# Reading a minibinder's interface with a Uma2 family endonuclease

Our target is a Uma2 family endonuclease from Cytophagales.

Target sequence: MEAVVELPDYEAERGKPIPSKNHAIIQSNLLVELTLNYRGTYQFLSEISLENPRAVPDVAIFSPMPYDPLHDEVRLNQIPLGVIEIMSPSQTQDELIDKAEAYFQAGVQSYWLVNPVFRIVHILHSRDEYTNVTEGTLTDSRLNISLPLANLFQ

Starting minibinder: GKKELFEAETENLKVIYSRKAKAFKLINKDGKPSKPIRFNGFEETLKIMPIEKLVSLMADYMEDELKELGVSKEDFKEALREIAEEILAE

Backbone model:
Amino acid sequence: MEAVVELPDYEAERGKPIPSKNHAIIQSNLLVELTLNYRGTYQFLSEISLENPRAVPDVAIFSPMPYDPLHDEVRLNQIPLGVIEIMSPSQTQDELIDKAEAYFQAGVQSYWLVNPVFRIVHILHSRDEYTNVTEGTLTDSRLNISLPLANLFQ
Amino acid sequence: GKKELFEAETENLKVIYSRKAKAFKLINKDGKPSKPIRFNGFEETLKIMPIEKLVSLMADYMEDELKELGVSKEDFKEALREIAEEILAE
């Protein structure tokens, strides 16, 4: 009798829903805006698995990282400087703010929560310290990152 | 406890909002219901965005559902505005 190999369920492993079309569009726009303007200052990674907290953020912001074909990692122990989460239809804002607390306890400095329906970004530096960006220029003063908000939602 | 269900009605549309479900249901004048439509962050956004901007974004998001129900965006925005104002008055 062959043993059944249990494969990880995407949602169980990542702790988040399968991304929708609009989620993927916003994630792609984020990576373009951030990388084109901040390569060399930060490394932006999508869908990277983290050890602490054990999570897979939509985008993680790190200090510069070299590409190293000889030393690859599947799950990073390094703590990102920032994390960006894009809200899916099945998630509540309270759930994602609770996730932000785990990141802050691990040492993450900035947490961005993107609401696709209302086209806003909440930038948190702690559970109680946040800026709500509803129009104009998104600015994270902790990481010194700025980008046009509208560019995310095209 | 806090109010759970909010309703507003125009001549052509009834809108029901469930706070726990974070969802809206629309019923047109013929009694045809929409599927429940979830708007995560609705009440939180009311605190930081002008009502007219918020209801306009929601009406744009609902364009296909409103068309299927034969309901104008203006009727929907009017009903939403009433619900939003009631929530803010709490």
């Amino acid at each position: 009798m062959e043993a059944v190999v249990e494969l990880p369920d995407y949602e169980a492993e990542r702790g988040k829903p399968i991304p929708s079309k609009n989620h993927a569009i916003i994630q792609s726009n984020l990576l373009v805006e951030l990388t084109l303007n901040y390569r060399g200052t930060y490394q932006f990674l999508s869908e990277i698995s983290l050890e602490n907290p054990r999570a897979v953020p939509d985008v993680a912001i790190f200090s510069p990282m070299p590409y190293d074909p000889l030393h690859d990692e599947v799950r990073l122990n390094q703590i990102p400087l920032g994390v960006i989460e894009i809200m899916s239809p099945s998630q509540t804002q309270d759930e994602l703010i609770d996730k932000a607390e785990a990141y802050f306890q691990a040492g993450v400095q900035s947490y961005w929560l993107v609401n696709p329906v209302f086209r806003i970004v909440h930038i948190l530096h702690s559970r109680d310290e946040y800026t709500n960006v509803t129009e104009g220029t998104l600015t994270d003063s902790r990481l010194n990152i700025s980008l046009p908000l509208a560019n995310l939602f095209q | 406890g806090k109010k759970e269900l909010f309703e507003a009605e125009t001549e052509n549309l009834k809108v029901i909002y469930s706070r726990k479900a974070k969802a809206f249901k629309l019923i047109n004048k013929d009694g045809k219901p929409s599927k429940p439509i979830r708007f995560n962050g609705f009440e939180e956004t009311l605190k930081i965005m002008p009502i007219e901007k918020l209801v306009s974004l929601m009406a744009d998001y609902m364009e296909d559902e409103l068309k299927e129900l034969g309901v104008s965006k203006e009727d929907f925005k009017e009903a939403l505005r009433e619900i939003a104002e009631e929530i803010l008055a709490e």

Every structure and binding outcome here is a prediction, and none has been checked by experiment.

## The target's F118 patch and the loop around P89

We begin with T45F and K67E on the starting binder, our first template. Together they are predicted to diminish binding sharply. Binder T45 rests against target F118, K67 has no lasting contact, and the mutant cannot be placed reliably. Crowding by the new ring is plausible, but we cannot separate the two mutations.

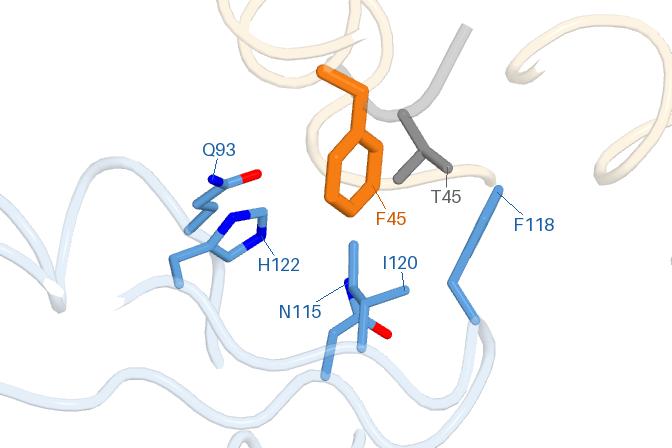
T45F near target F118 and I120, with the old side chain in gray, the new one in orange and target residues in blue. In every panel, a dashed line is a polar contact in that particular model; the text follows the consensus of the predictions, so the two can differ.

The next candidate pairs G41P with L57E, and computed binding goes down. In the template, loop residue G41 grazes target Q93, N115 and F118, while L57 in the second helix leans on F118. The candidate has no dependable pose, perhaps because proline constrains the loop or because glutamate puts a charge against an aromatic ring.

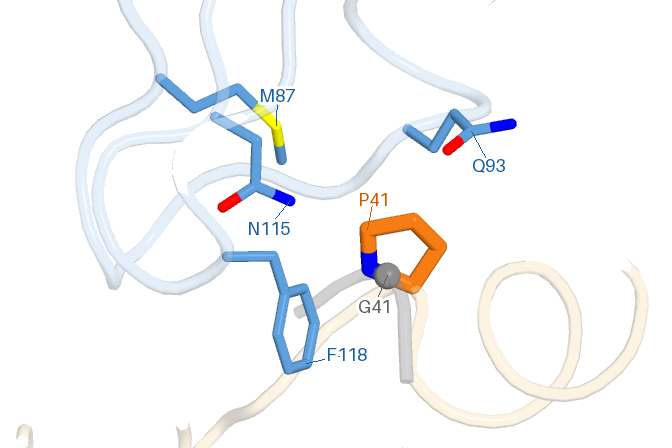
G41P beside target Q93, N115 and F118.

Now take N40G with M49L, both in binder loops. This candidate comes out far ahead in the prediction and becomes the template. N40 touches target M87 and hydrogen-bonds to the backbone of P89 and Q91; glycine gives those up, keeping a backbone bond to target N115. L49 retains methionine's contact with target T134 and adds I120.

Elsewhere, binder T45 reaches target I120 and binder L57 reaches R119, while binder F39 leaves F118 and binder K53 loses its salt bridge to E135. Glycine may relax the loop, and leucine may suit the nonpolar surface, but the credit belongs to the pair.

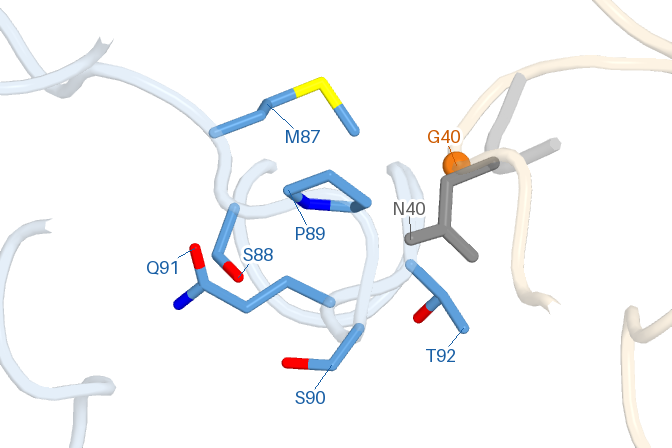
N40G against the target loop from M87 to T92.

F39M leaves computed binding about level, so the template stays. Phenylalanine in this binder loop touches target V117, and the more flexible methionine reaches F118 too, as does binder L49. Those gains may be offset by losing the bond from binder G40 to N115 and the contact from binder T45 to I120.

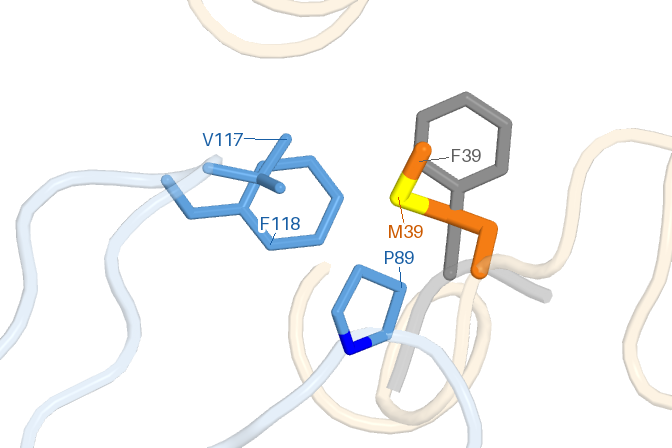
F39M near target P89, V117 and F118.

What about F42P, in the binder's first helix? It is predicted to be harmless but no help, and we leave it behind. Proline sits against target F118, which phenylalanine only brushes. Binder L49 also meets F118, and binder K22 gains a salt bridge to target D94, while binder T45 loses I120. Added contacts need not improve a prediction.

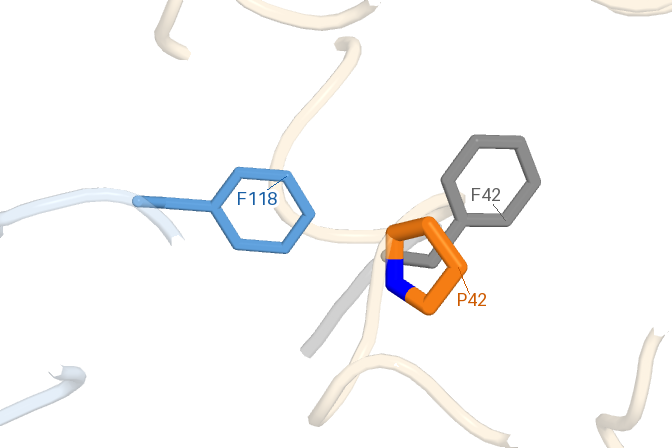
F42P beside target F118.

With K22R and F39Y, the design is much less likely to bind, by the model. Binder K22, on the third strand, lies against target T92, and binder F39 against V117. No convincing complex emerges with the mutations. Either the larger charged group or a hydroxyl near a nonpolar surface could be responsible.

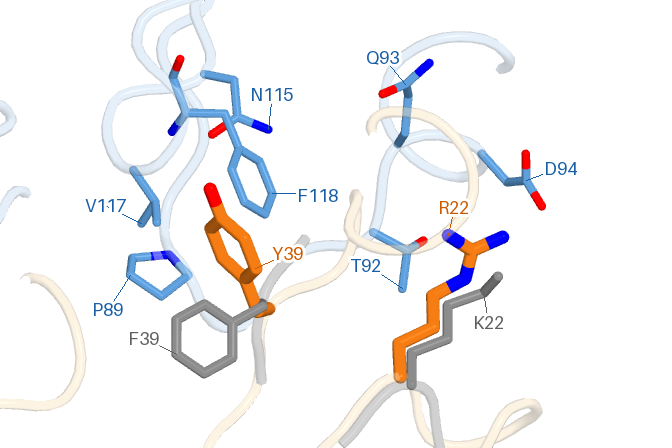
F39Y and K22R laid onto the template's pose, near target T92, D94, V117 and F118.

L57K alone sends computed binding steeply down. The binder's leucine nestles against target F118 and R119, and with lysine the model finds no secure placement. A positive charge beside arginine is unattractive, but glutamate here was also part of a losing candidate, so the likelier lesson is that this position needs nonpolar packing.

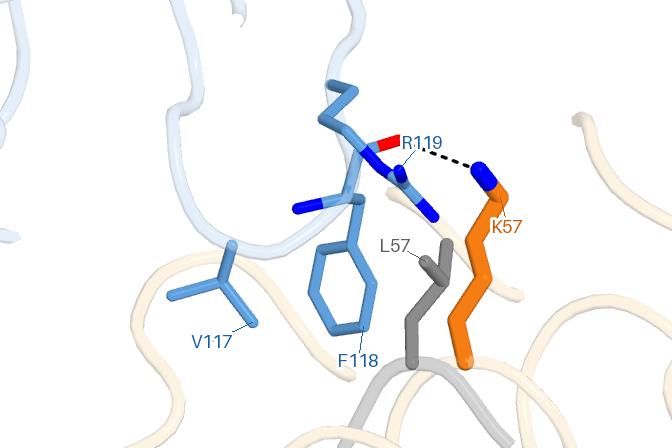
L57K facing target V117, F118 and R119.

F39L is predicted to boost binding, and we carry it forward. Leucine keeps target V117 and adds F118, although binder G40 loses its bond to N115 and binder T45 leaves I120. Methionine makes much the same trade without a gain, so the contacts alone do not explain this. Leucine's compact, branched shape may simply fit better.

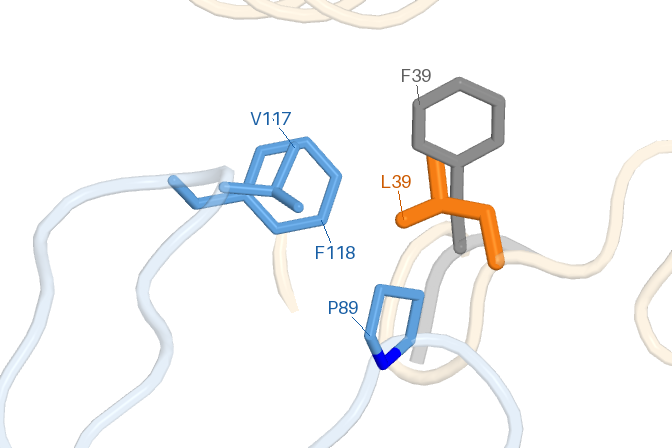
F39L near target P89, V117 and F118.

## The flanks: target S90, Q93, N132 and T134

In the binder's first helix, E44L comes out far behind in the prediction. Glutamate lies against target Q93 and close to the like-charged D94, so removing its charge might seem useful. Yet the leucine variant has no trustworthy pose. Perhaps a polar side chain matters more on this polar edge than the repulsion does.

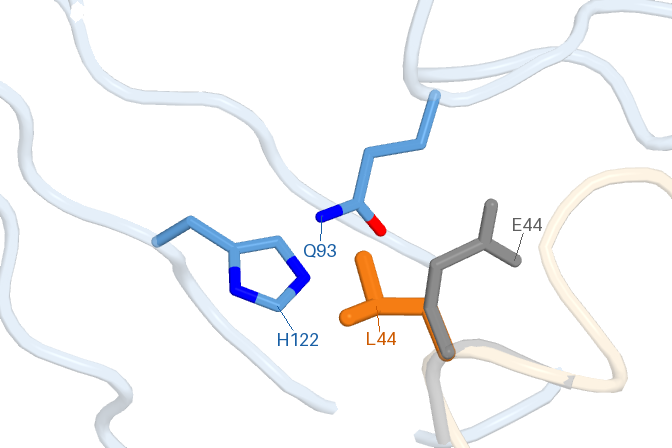
E44L laid onto the template's pose, near target Q93 and H122.

Combining G41E with L49N is predicted to be very harmful. Binder G41 now skims target M87 and F118, while binder L49 covers I120 and T134. The model cannot settle on a complex for this candidate. Glutamate may be hard to accommodate in the loop, and polar asparagine is probably a poor substitute for leucine's packing.

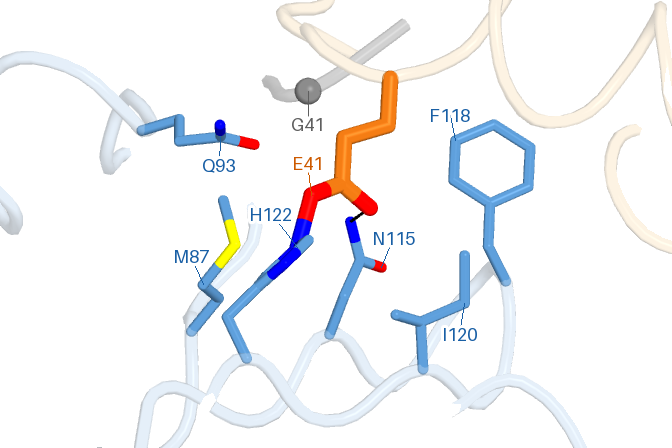
G41E among target M87, Q93, N115 and F118.

Next come I48H and K53S, and computed binding falls a long way. Binder I48, in the first helix, presses on target N132, while K53, in the second, has only a glancing contact with target T134. Without a reliable structure for the pair, a poor fit of the histidine ring remains a guess.

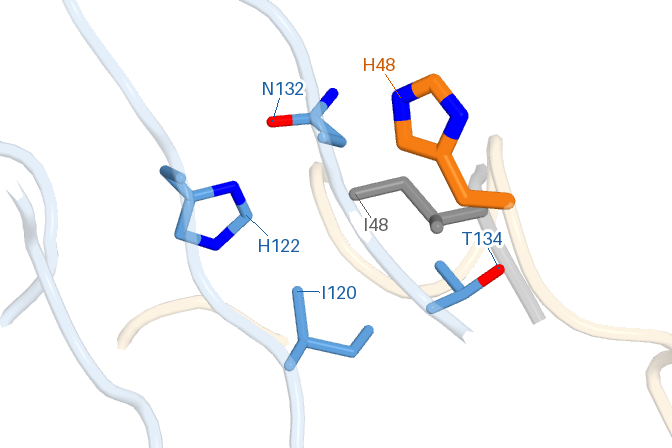
I48H near target I120, H122, N132 and T134.

R38M together with L54F makes binding far less likely, by the model. Binder loop residue R38 lies along target S90 and hydrogen-bonds to its backbone, whereas methionine merely brushes P89. Binder position 54 touches target F118 with either side chain. Binder L49 gains F118, and binder Y61 loses P89. Losing the hold on S90 is a reasonable suspect, though the bulkier F54 may contribute.

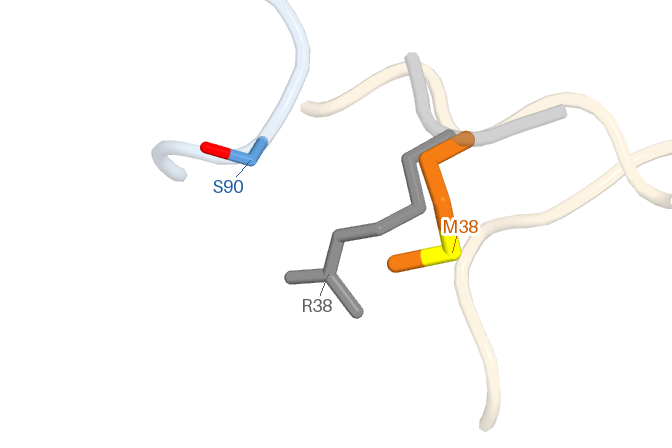
R38M beside target S90.

The candidate with K22S and I48T comes out behind in the prediction. Threonine keeps the contact with target N132 and even adds a hydrogen bond to it. But the short serine hardly reaches target T92, and binder L57 loses R119. The new bond apparently does not make up for what the pair gives away.

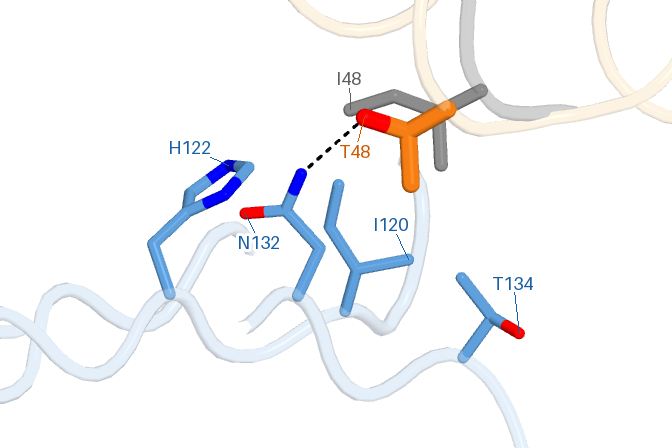
I48T near target I120, H122, N132 and T134.

R38L on its own is predicted to diminish binding greatly. Leucine cannot reproduce arginine's side-chain hydrogen bond to the backbone of target S90, and no firm pose results. Taken with the methionine candidate, this suggests that the target loop prefers a long, polar partner.

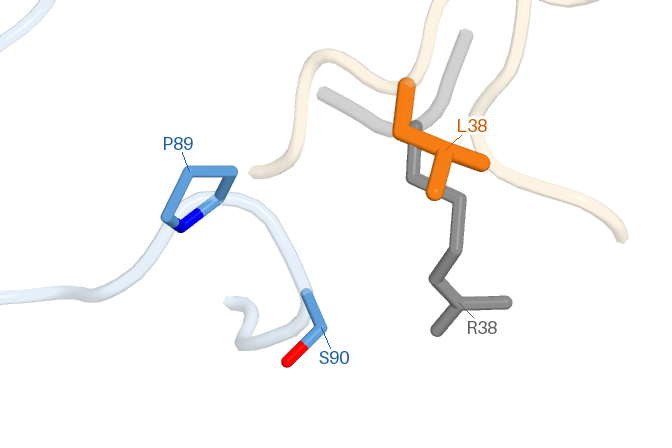
R38L beside target P89 and S90.

With K53R, computed binding goes up, and we have a new template. Where lysine scarcely meets target T134, arginine rests on it and hydrogen-bonds to its backbone. Binder L49 also picks up target F118. Arginine's broad, hydrogen-donating tip suits a backbone carbonyl, although these contacts do not establish the cause of the gain.

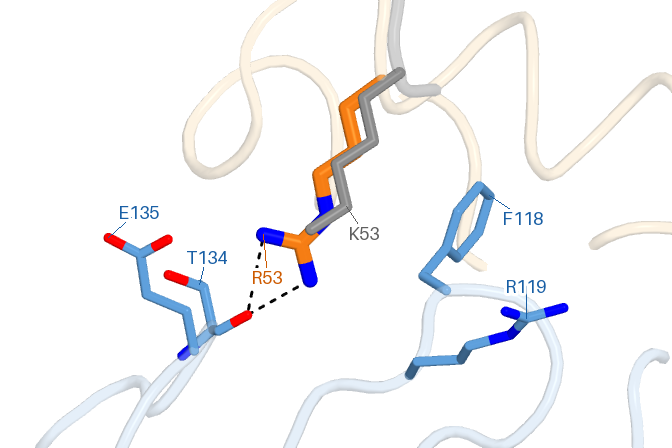
K53R near target R119, T134 and E135.

## Target N115 and the binder's second helix

G41S with L80A is predicted to be helpful, so both mutations join the template. Glycine only skirts target Q91, Q93 and F118, while serine hydrogen-bonds to target N115. Binder position 80, in the third helix, has no persistent target contact either way. A small hydroxyl may fit where proline and glutamate might not, but we cannot exclude an indirect effect of L80A.

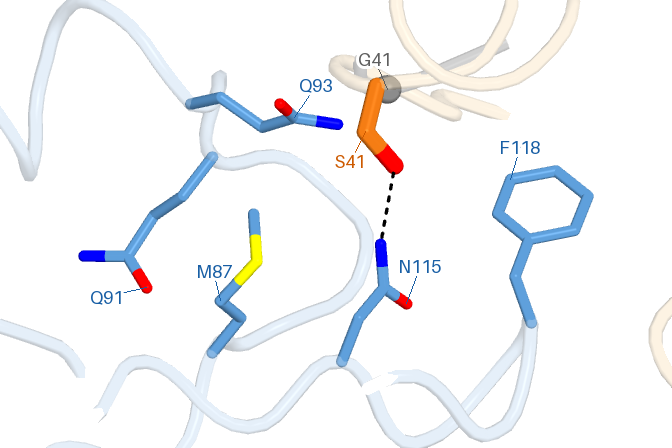
G41S among target Q91, Q93, N115 and F118.

R53N comes out roughly even in the prediction, and the template keeps arginine. Asparagine gives up both the packing and the backbone bond at target T134, making no stable contact of its own. Those interactions therefore seem dispensable here, and they cannot fully explain arginine's advantage over lysine.

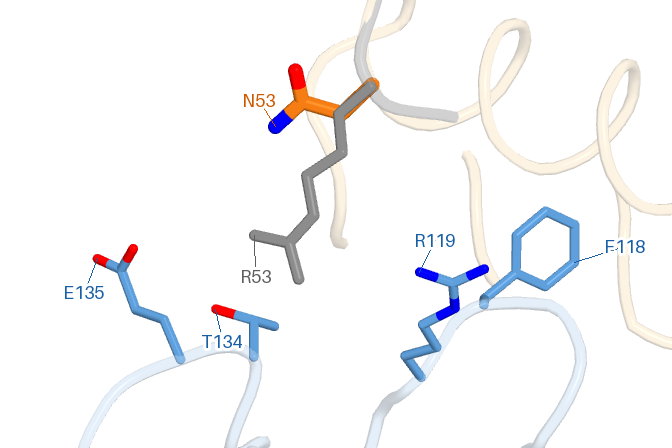
R53N near target R119, T134 and E135.

For M58F, in the binder's second helix, computed binding is essentially unchanged, and methionine stays. It lies against target F118, whereas phenylalanine makes only faint contact. Offering one aromatic ring to another does not ensure that they pack.

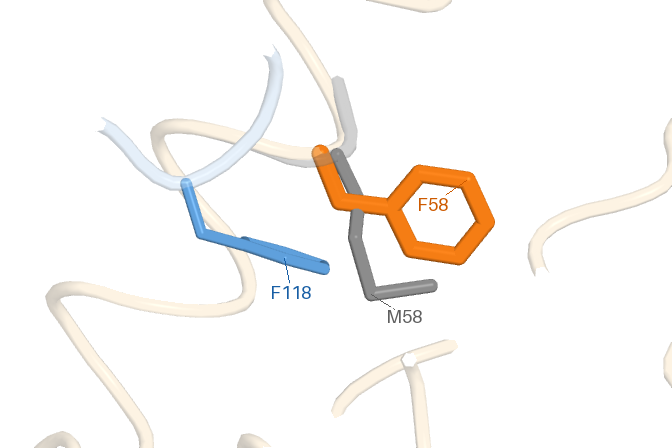
M58F beside target F118.

## The interface as a whole

The best design in this series carries F39L, N40G, G41S, M49L, K53R and L80A. It comes out far ahead of the start in the prediction, with a confidently modelled interface.

Its sequence: GKKELFEAETENLKVIYSRKAKAFKLINKDGKPSKPIRLGSFEETLKILPIERLVSLMADYMEDELKELGVSKEDFKEAAREIAEEILAE

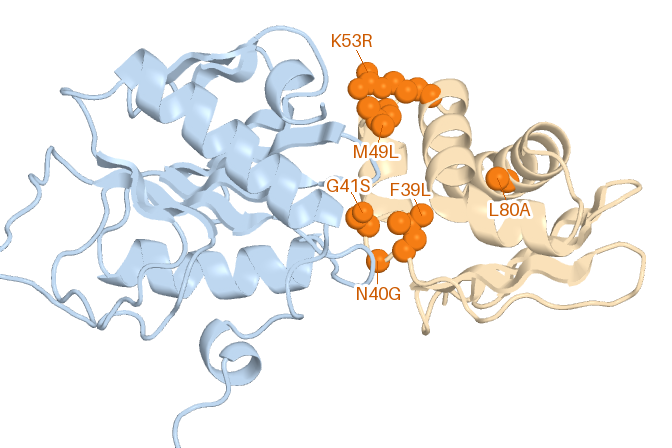
The whole final complex, with the target in pale blue, the binder in pale orange and side chains that differ from the start as orange spheres.

So what does this target want? The predictions favor a largely nonpolar cradle around its F118, built from binder L39, T45, L49, L54, L57 and M58, with binder Y61 against target P89 and V117. Leucine is the best of the residues tried at 39. Glycine at 40 and serine at 41, each introduced alongside another mutation, let the binder loop hydrogen-bond to the target's P89 backbone and to N115.

On the flanks, the predictions favor keeping binder R38 against target S90, and binder E44, which in this design hydrogen-bonds to the backbone of target Q93 and D94. Binder K22 and I48 also look worth keeping, though that evidence comes from paired mutations. At binder position 53, arginine and asparagine serve about equally.

The predictions argue against a charge at binder position 57 and against leucine at 38 or 44. More tentatively, they discourage a polar residue at 49, proline or glutamate at 41, and extra aromatic bulk around the target's F118.